# Mutating a minibinder against a Rhodanobacteraceae globin

The target is a globin from Rhodanobacteraceae.

Target sequence: MNLSPQDKELLRRIDEVLHYRWDPIGVAGVPQASDEYESYVPQVFQLLKGTVDGKDVADYLNWLGTEHIGMGSDPSRDAEVVEALLRWRNHLLE

Starting binder: NPFFDYDDENLQEVFDIYEEDFKKNVNFILVLDKEDYYTIFLAYKEKENAEKLFDKLAKYFPDIKLIEDKYNYMVKIRVPKQQ

Backbone model:
Amino acid sequence: MNLSPQDKELLRRIDEVLHYRWDPIGVAGVPQASDEYESYVPQVFQLLKGTVDGKDVADYLNWLGTEHIGMGSDPSRDAEVVEALLRWRNHLLE
Amino acid sequence: NPFFDYDDENLQEVFDIYEEDFKKNVNFILVLDKEDYYTIFLAYKEKENAEKLFDKLAKYFPDIKLIEDKYNYMVKIRVPKQQ
């Protein structure tokens, strides 16, 4: 499946939101870690395109933060991140 | 061809290997367009398929990783841009 220009911009925005707003490790502004969360962008994108209310995106972020990275649960941060991601998706893809 | 929009010889090499034997089982492919490189993800539902692709691509692309994610097994490749 080919990516539209809007899909490509959404991918860039997801990468930025994960790095600057989600950032559970606290590496925003560390140049050597600018790609720290890059591997999670594809799955967030797939979930974000299919989600109605963002719950599955929030569940994925929680799994990443707890089971994968091991930093503990932060539902308030995850909810704010999901809200920002939904606004980007709705703006770019309607 | 998920790489069609990218006029880059190194991305085409990845595509040629992928299409030959691995297209049948892929779940999705994404390309992230970074400043100095592309990051390519080829995602598979079955670990064996991702491992086979990884083994073939690793012979040609040393900046390659096999990633276990919640829903997929992904081959991640970084390819320098041709500039």
């Amino acid at each position: 499946m080919n990516l539209s220009p809007q899909d490509k911009e959404l991918l860039r925005r997801i990468d930025e939101v994960l790095h600057y707003r989600w950032d559970p490790i606290g590496v925003a502004g560390v140049p050597q870690a600018s790609d720290e969360y890059e591997s999670y962008v594809p799955q967030v994108f797939q979930l974000l395109k299919g989600t109605v209310d963002g719950k599955d995106v929030a569940d994925y972020l929680n799994w990443l933060g707890t089971e994968h990275i091991g930093m503990g649960s932060d539902p308030s941060r995850d909810a704010e991140v999901v809200e920002a991601l939904l606004r980007w998706r709705n703006h770019l893809l309607e | 061809n998920p790489f069609f929009d990218y006029d880059d010889e190194n991305l085409q090499e990845v595509f040629d290997i992928y299409e030959e034997d691995f297209k049948k089982n892929v779940n999705f492919i994404l390309v992230l367009d970074k400043e100095d490189y592309y990051t390519i993800f080829l995602a598979y539902k079955e670990k064996e398929n991702a491992e086979k692709l990884f083994d073939k691509l690793a012979k040609y692309f040393p900046d390659i990783k096999l990633i276990e994610d919640k829903y997929n097994y992904m081959v991640k490749i970084r390819v320098p841009k041709q500039q």

All structures here are predicted, and every binding outcome is computed from them rather than measured.

## Candidate 1: F28Y+I67L

F28Y+I67L is a probable wash for predicted binding. On the binder's first strand, Tyr28 lies against target Pro42 and Gln46 just as Phe28 does, and on the third strand, Leu67 only grazes target Ser39, like Ile67. The added hydroxyl and the shifted branch seem to find nothing new, so the starting design remains the running best.

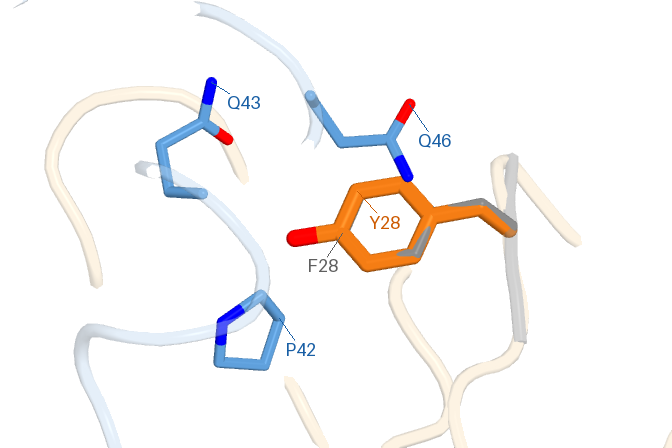
F28Y beside target Pro42, Gln43 and Gln46, with the old side chain gray, the new one orange and the target's residues blue. The close-ups each come from a single predicted structure, whose polar contacts are dashed; the discussion ignores those that don't recur across predictions.

## Candidate 2: L32F+R78A

The predicted effect of L32F+R78A on affinity is detrimental. Binder Phe32 keeps leucine's contacts with target Leu11, Glu38 and Val41 and adds Pro42. Ala78, however, gives up arginine's salt bridges to target Asp35 and Glu38, and binder Lys34 loses its bridge to target Asp15. Lost charge pairing is a likely cause, though the bulkier ring may share the blame.

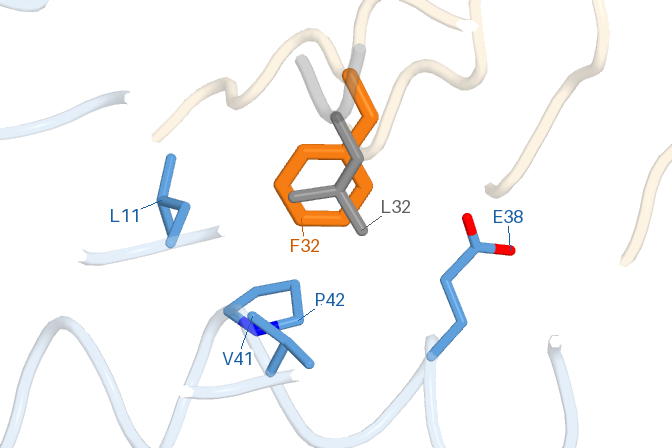
L32F among target Leu11, Glu38, Val41 and Pro42.

## Candidate 3: K76F+R78K

K76F+R78K appears detrimental to modelled binding. On the binder's fourth strand, Lys76 forms a salt bridge with target Glu38 and a hydrogen bond with Ser39, whereas Phe76 merely rests against that serine. Binder Lys78, shorter than arginine, holds target Asp35 but releases Glu38. A new hydrogen bond from binder Tyr37 to that glutamate apparently cannot compensate.

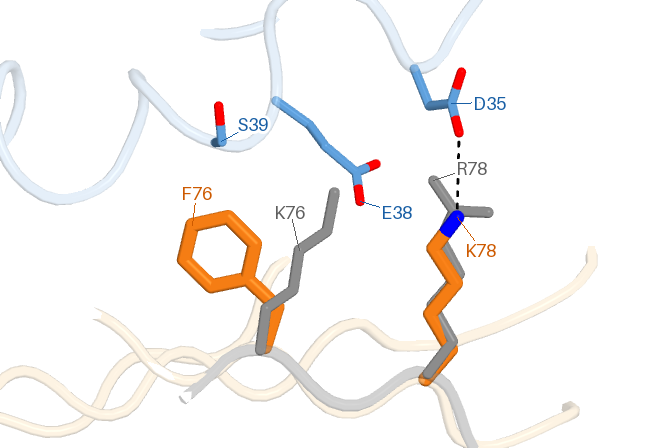
K76F+R78K with target Asp35, Glu38 and Ser39.

## Candidate 4: E9K+I29L

Bearing E9K+I29L, the binder is predicted to bind more strongly. Position 9, in its first helix, has no lasting target contact as either residue, and Leu29 only brushes target Met1, where Ile29 has no steady partner. These contacts do not explain the gain. Both mutations are carried forward in the new running best.

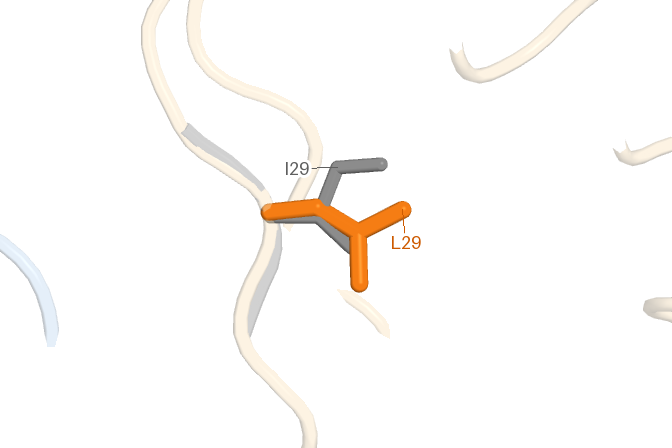
I29L, with no target residue near enough to draw.

## Candidate 5: E20K+Q82S

E20K+Q82S is a probable impairment to predicted binding. Neither binder position, 20 in the first helix or 82 near the C-terminus, engages the target before or after. Binder Tyr6 loses its contact with target Lys8, but the link to these mutations is unclear. Trading glutamate for lysine is evidently no guarantee of a gain.

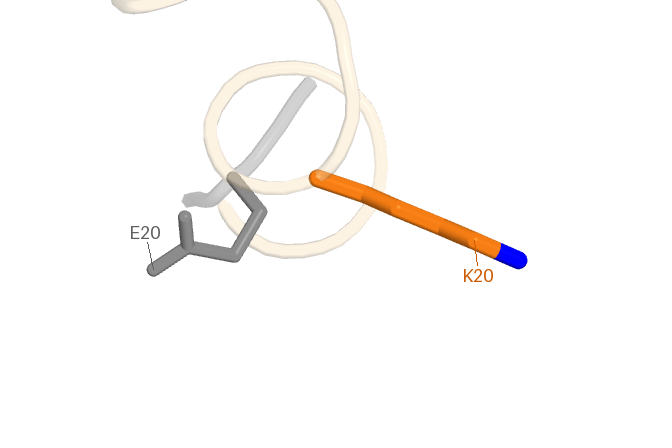
E20K, with no target residue within drawing range.

## Candidate 6: F28M

The computed effect of F28M on affinity is detrimental. Binder Met28 touches the same target residues as phenylalanine, Pro42 and Gln46. Since tyrosine is tolerated here in candidate 1, a flat, rigid ring probably suits the proline surface better than a flexible chain does.

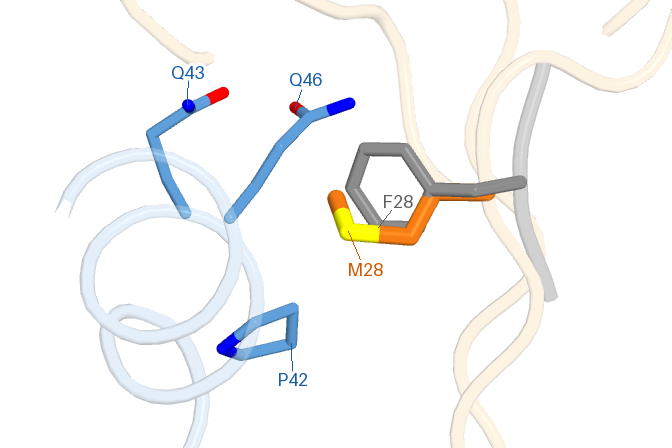
F28M beside target Pro42, Gln43 and Gln46.

## Candidate 7: M74W

M74W appears to harm predicted binding. On the binder's fourth strand, Met74 meets target Pro42, and tryptophan extends to Gln43 as well. Among the accompanying shifts, binder Phe28 trades target Pro42 for Phe45, while binder Leu30 loses that phenylalanine. The large indole seems to disturb the packing around it.

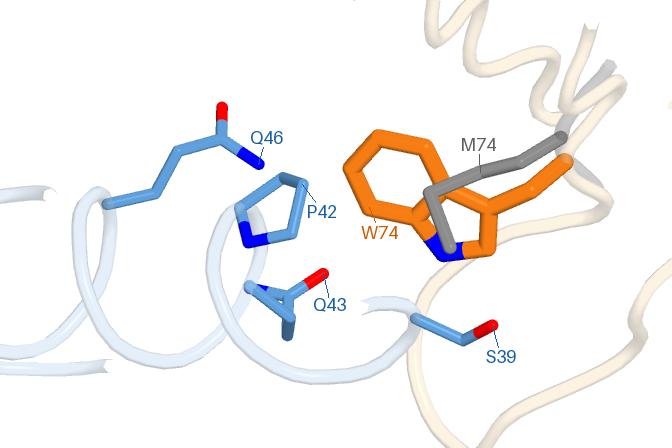
M74W with target Ser39, Pro42, Gln43 and Gln46.

## Candidate 8: F4P

With F4P, the binder is expected to bind less strongly. In its N-terminal loop, Phe4 has no stable partner, whereas Pro4 touches target Asn2. Binder Phe3 also reaches target Leu3, and binder Asp5 forms a salt bridge with target Lys8. These gains leave the result unexplained, although proline may restrict the loop unfavorably.

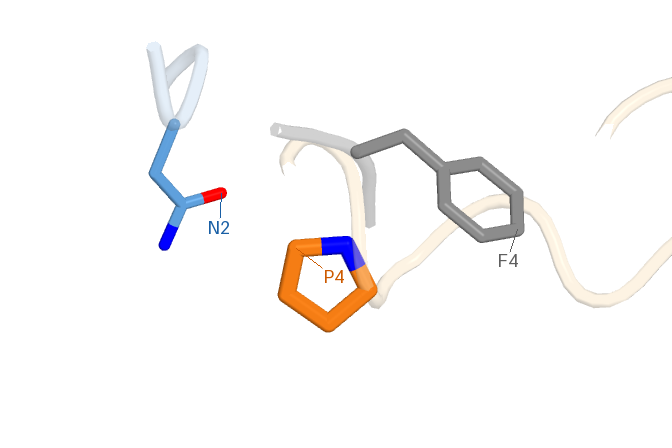
F4P near target Asn2, with the old binder laid onto the new pose.

## Candidate 9: L66I

L66I is computed to be a probable impairment. Neither side chain at this position on the binder's third strand holds a target contact, so the interface offers no explanation. The branching of isoleucine may fit the binder's own fold less well.

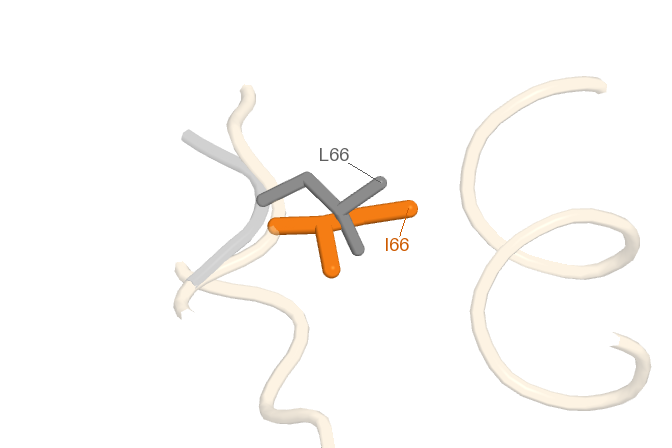
L66I, with no target residue close enough to show.

## Candidate 10: V26A+M74W

The predicted effect of V26A+M74W on affinity is strongly detrimental. Binder loop position 26 makes no steady target contact either way. Trp74 again reaches target Pro42 and Gln43, and binder Phe28 again loses that proline. Binder Asp69 and Lys70 also stop packing against target Tyr60, despite gains elsewhere. The drop exceeds that of M74W alone, suggesting that V26A adds a cost in this setting.

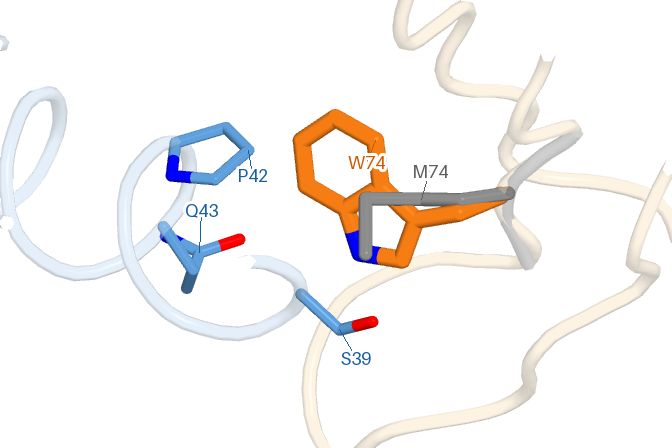
M74W beside target Ser39, Pro42 and Gln43.

## Candidate 11: L32M+Y71R

L32M+Y71R appears highly detrimental to modelled binding. Binder Met32 retains target Val41 but loses Leu11. In the loop between the binder's third and fourth strands, Arg71 keeps target Gln43 but exchanges Tyr60 for Leu47, and binder Lys70 leaves that tyrosine too. Separate patches are disturbed together, so neither mutation can be blamed alone.

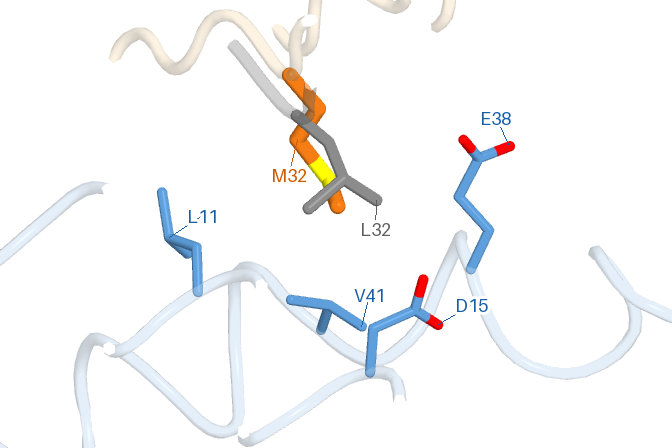
L32M among target Leu11, Asp15, Glu38 and Val41.

## Candidate 12: F28W+L32Y

Carrying F28W+L32Y, the binder is predicted to bind far less strongly. Its Trp28 still covers target Pro42 and Gln46, while its Tyr32 keeps target Leu11 but loses Val41. Leucine seems the better shape for spanning those aliphatic side chains, though the larger ring at binder position 28 may also contribute.

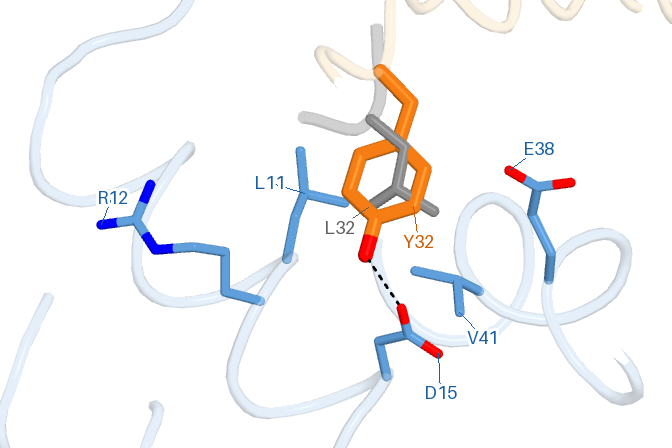
L32Y with target Leu11, Arg12, Asp15, Glu38 and Val41.

## Candidate 13: P2F+K70Y

P2F+K70Y probably impairs binding, by the prediction. Binder Pro2 skims target Met1 and Asn2, whereas Phe2 settles against the methionine. Binder Tyr70 lies on target Tyr60 and Trp63, as Lys70 does. The contacts show no clear cause, though lysine's positive charge may suit these aromatic rings better than another ring does.

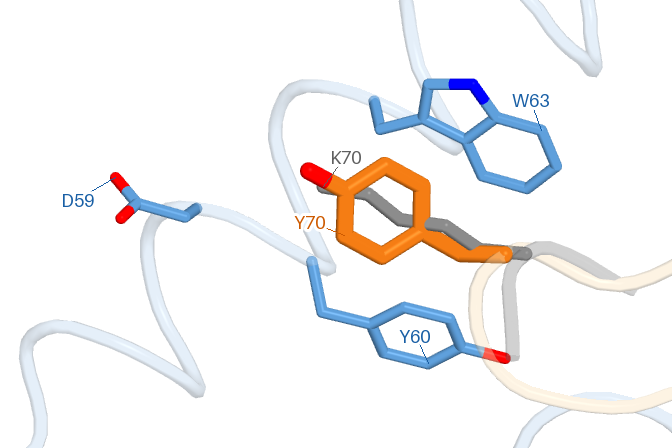
K70Y beside target Asp59, Tyr60 and Trp63.

## Candidate 14: T39V

The predicted effect of T39V on affinity is beneficial. On the binder's second strand, threonine and valine both only graze target Glu38. Nearby, binder Tyr37 gains a hydrogen bond to that glutamate as binder Phe41 loses contact with it, and binder Arg78 nestles against target Asp35. Replacing a hydroxyl with a methyl preserves the strand-favoring branched shape and may help indirectly, by settling the neighbors. T39V joins E9K+I29L in the running best.

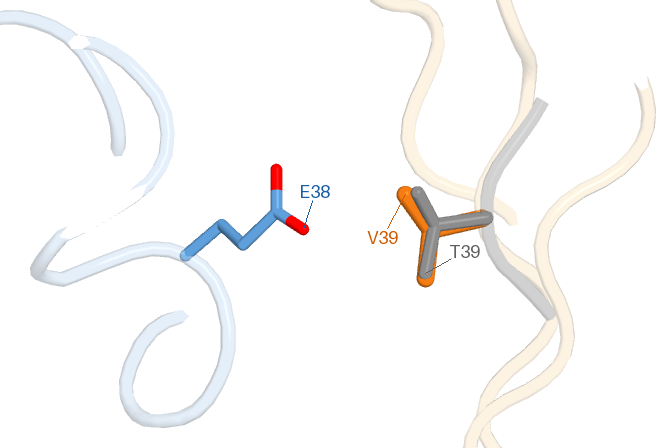
T39V next to target Glu38.

## Candidate 15: L32H+D69H

L32H+D69H appears severely detrimental to predicted binding. In the running best, Leu32 contacts target Leu11, Asp15, Glu38 and Val41. Histidine keeps the leucine, adds target Arg12 and hydrogen-bonds to the aspartate, but abandons the glutamate and valine. Binder His69 preserves the hydrogen bond to target Tyr60 while its packing moves to target Tyr40, and binder Lys70 also loses target Tyr60. The new polar contact seems a poor exchange for the lost packing, though the two mutations cannot be separated.

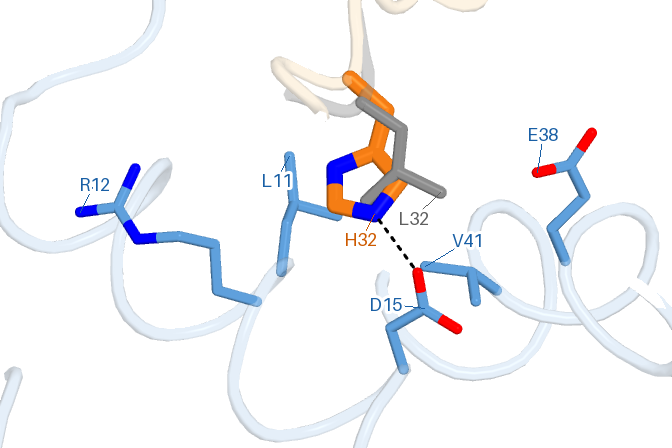
L32H among target Leu11, Arg12, Asp15, Glu38 and Val41.

## Candidate 16: F28M

Bearing F28M, now alongside Val39, the binder is again predicted to bind less strongly. Its Met28 retains target Pro42 and Gln46, while its Leu32 slips off target Glu38. The repeat supports the inference that this site prefers a ring.

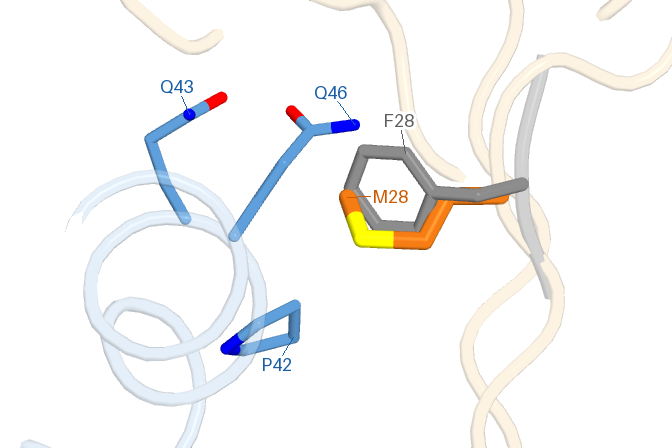
F28M with target Pro42, Gln43 and Gln46.

## Candidate 17: K9E

K9E is a probable impairment to computed binding. Binder position 9 still has no persistent target contact, yet binder Leu32 loses target Glu38, and binder Lys34 loses a hydrogen bond to the backbone of target Ser34. This reversion isolates Lys9 as useful, perhaps through long-range attraction to an acidic target or an effect on the binder's fold. The contribution of I29L stays unresolved.

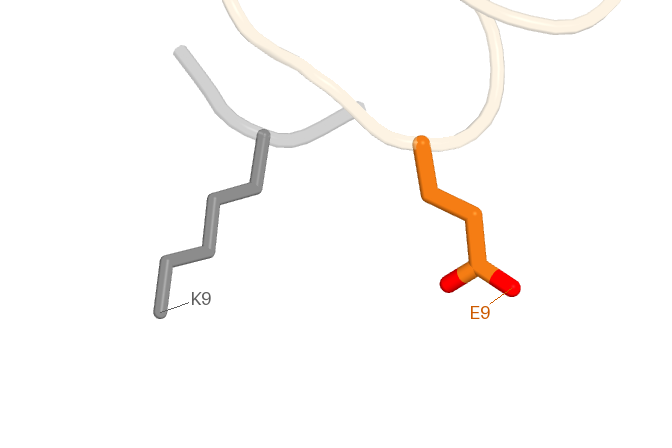
K9E, with the old binder laid onto the new pose and no target residue near enough to draw.

## The final design: E9K+I29L+T39V

The overall best is candidate 14, carrying E9K+I29L+T39V. Its predicted binding is far better than that of the starting design, and its interface is modelled with confidence.

Final binder: NPFFDYDDKNLQEVFDIYEEDFKKNVNFLLVLDKEDYYVIFLAYKEKENAEKLFDKLAKYFPDIKLIEDKYNYMVKIRVPKQQ

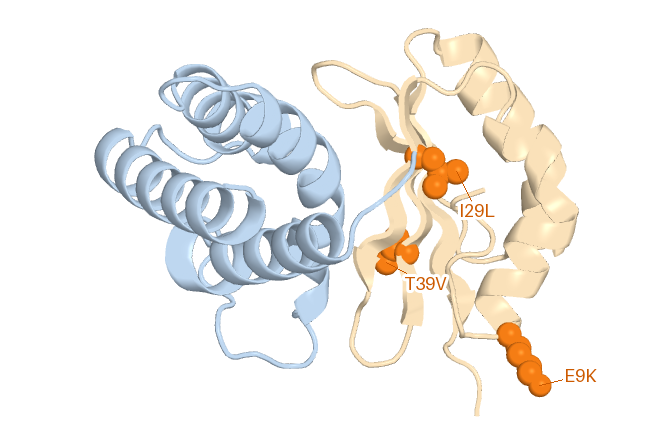
The whole final complex, with the target pale blue, the binder pale orange and the side chains of E9K+I29L+T39V as orange spheres.

## What this target wants from a binder

The predictions favor a hydrophobic sheet face laid against the target's helices. Binder Phe28, Leu30, Phe41 and Met74 gather around target Pro42, while binder Leu32 spans target Leu11 and Val41. Keep a phenylalanine-sized ring at binder position 28, and avoid methionine there and tryptophan at 74. Leucine is the safest choice at 32, although every replacement there comes with a second mutation.

Beside this patch, they favor long, positive side chains: binder Lys34, Lys76 and Arg78 pair with the acidic surface formed by target Asp15, Asp35 and Glu38. They also favor leaving the binder's Asp69-to-Asn72 loop intact, with its hydrogen bonds to target Tyr60 and Gln43 and its lysine across target Tyr60 and Trp63.

The predicted gains come from outside the main contacts, through lysine at binder position 9 and valine at 39, with Leu29 carried along. Avoid adding bulk or new contacts at the expense of existing salt bridges and packing.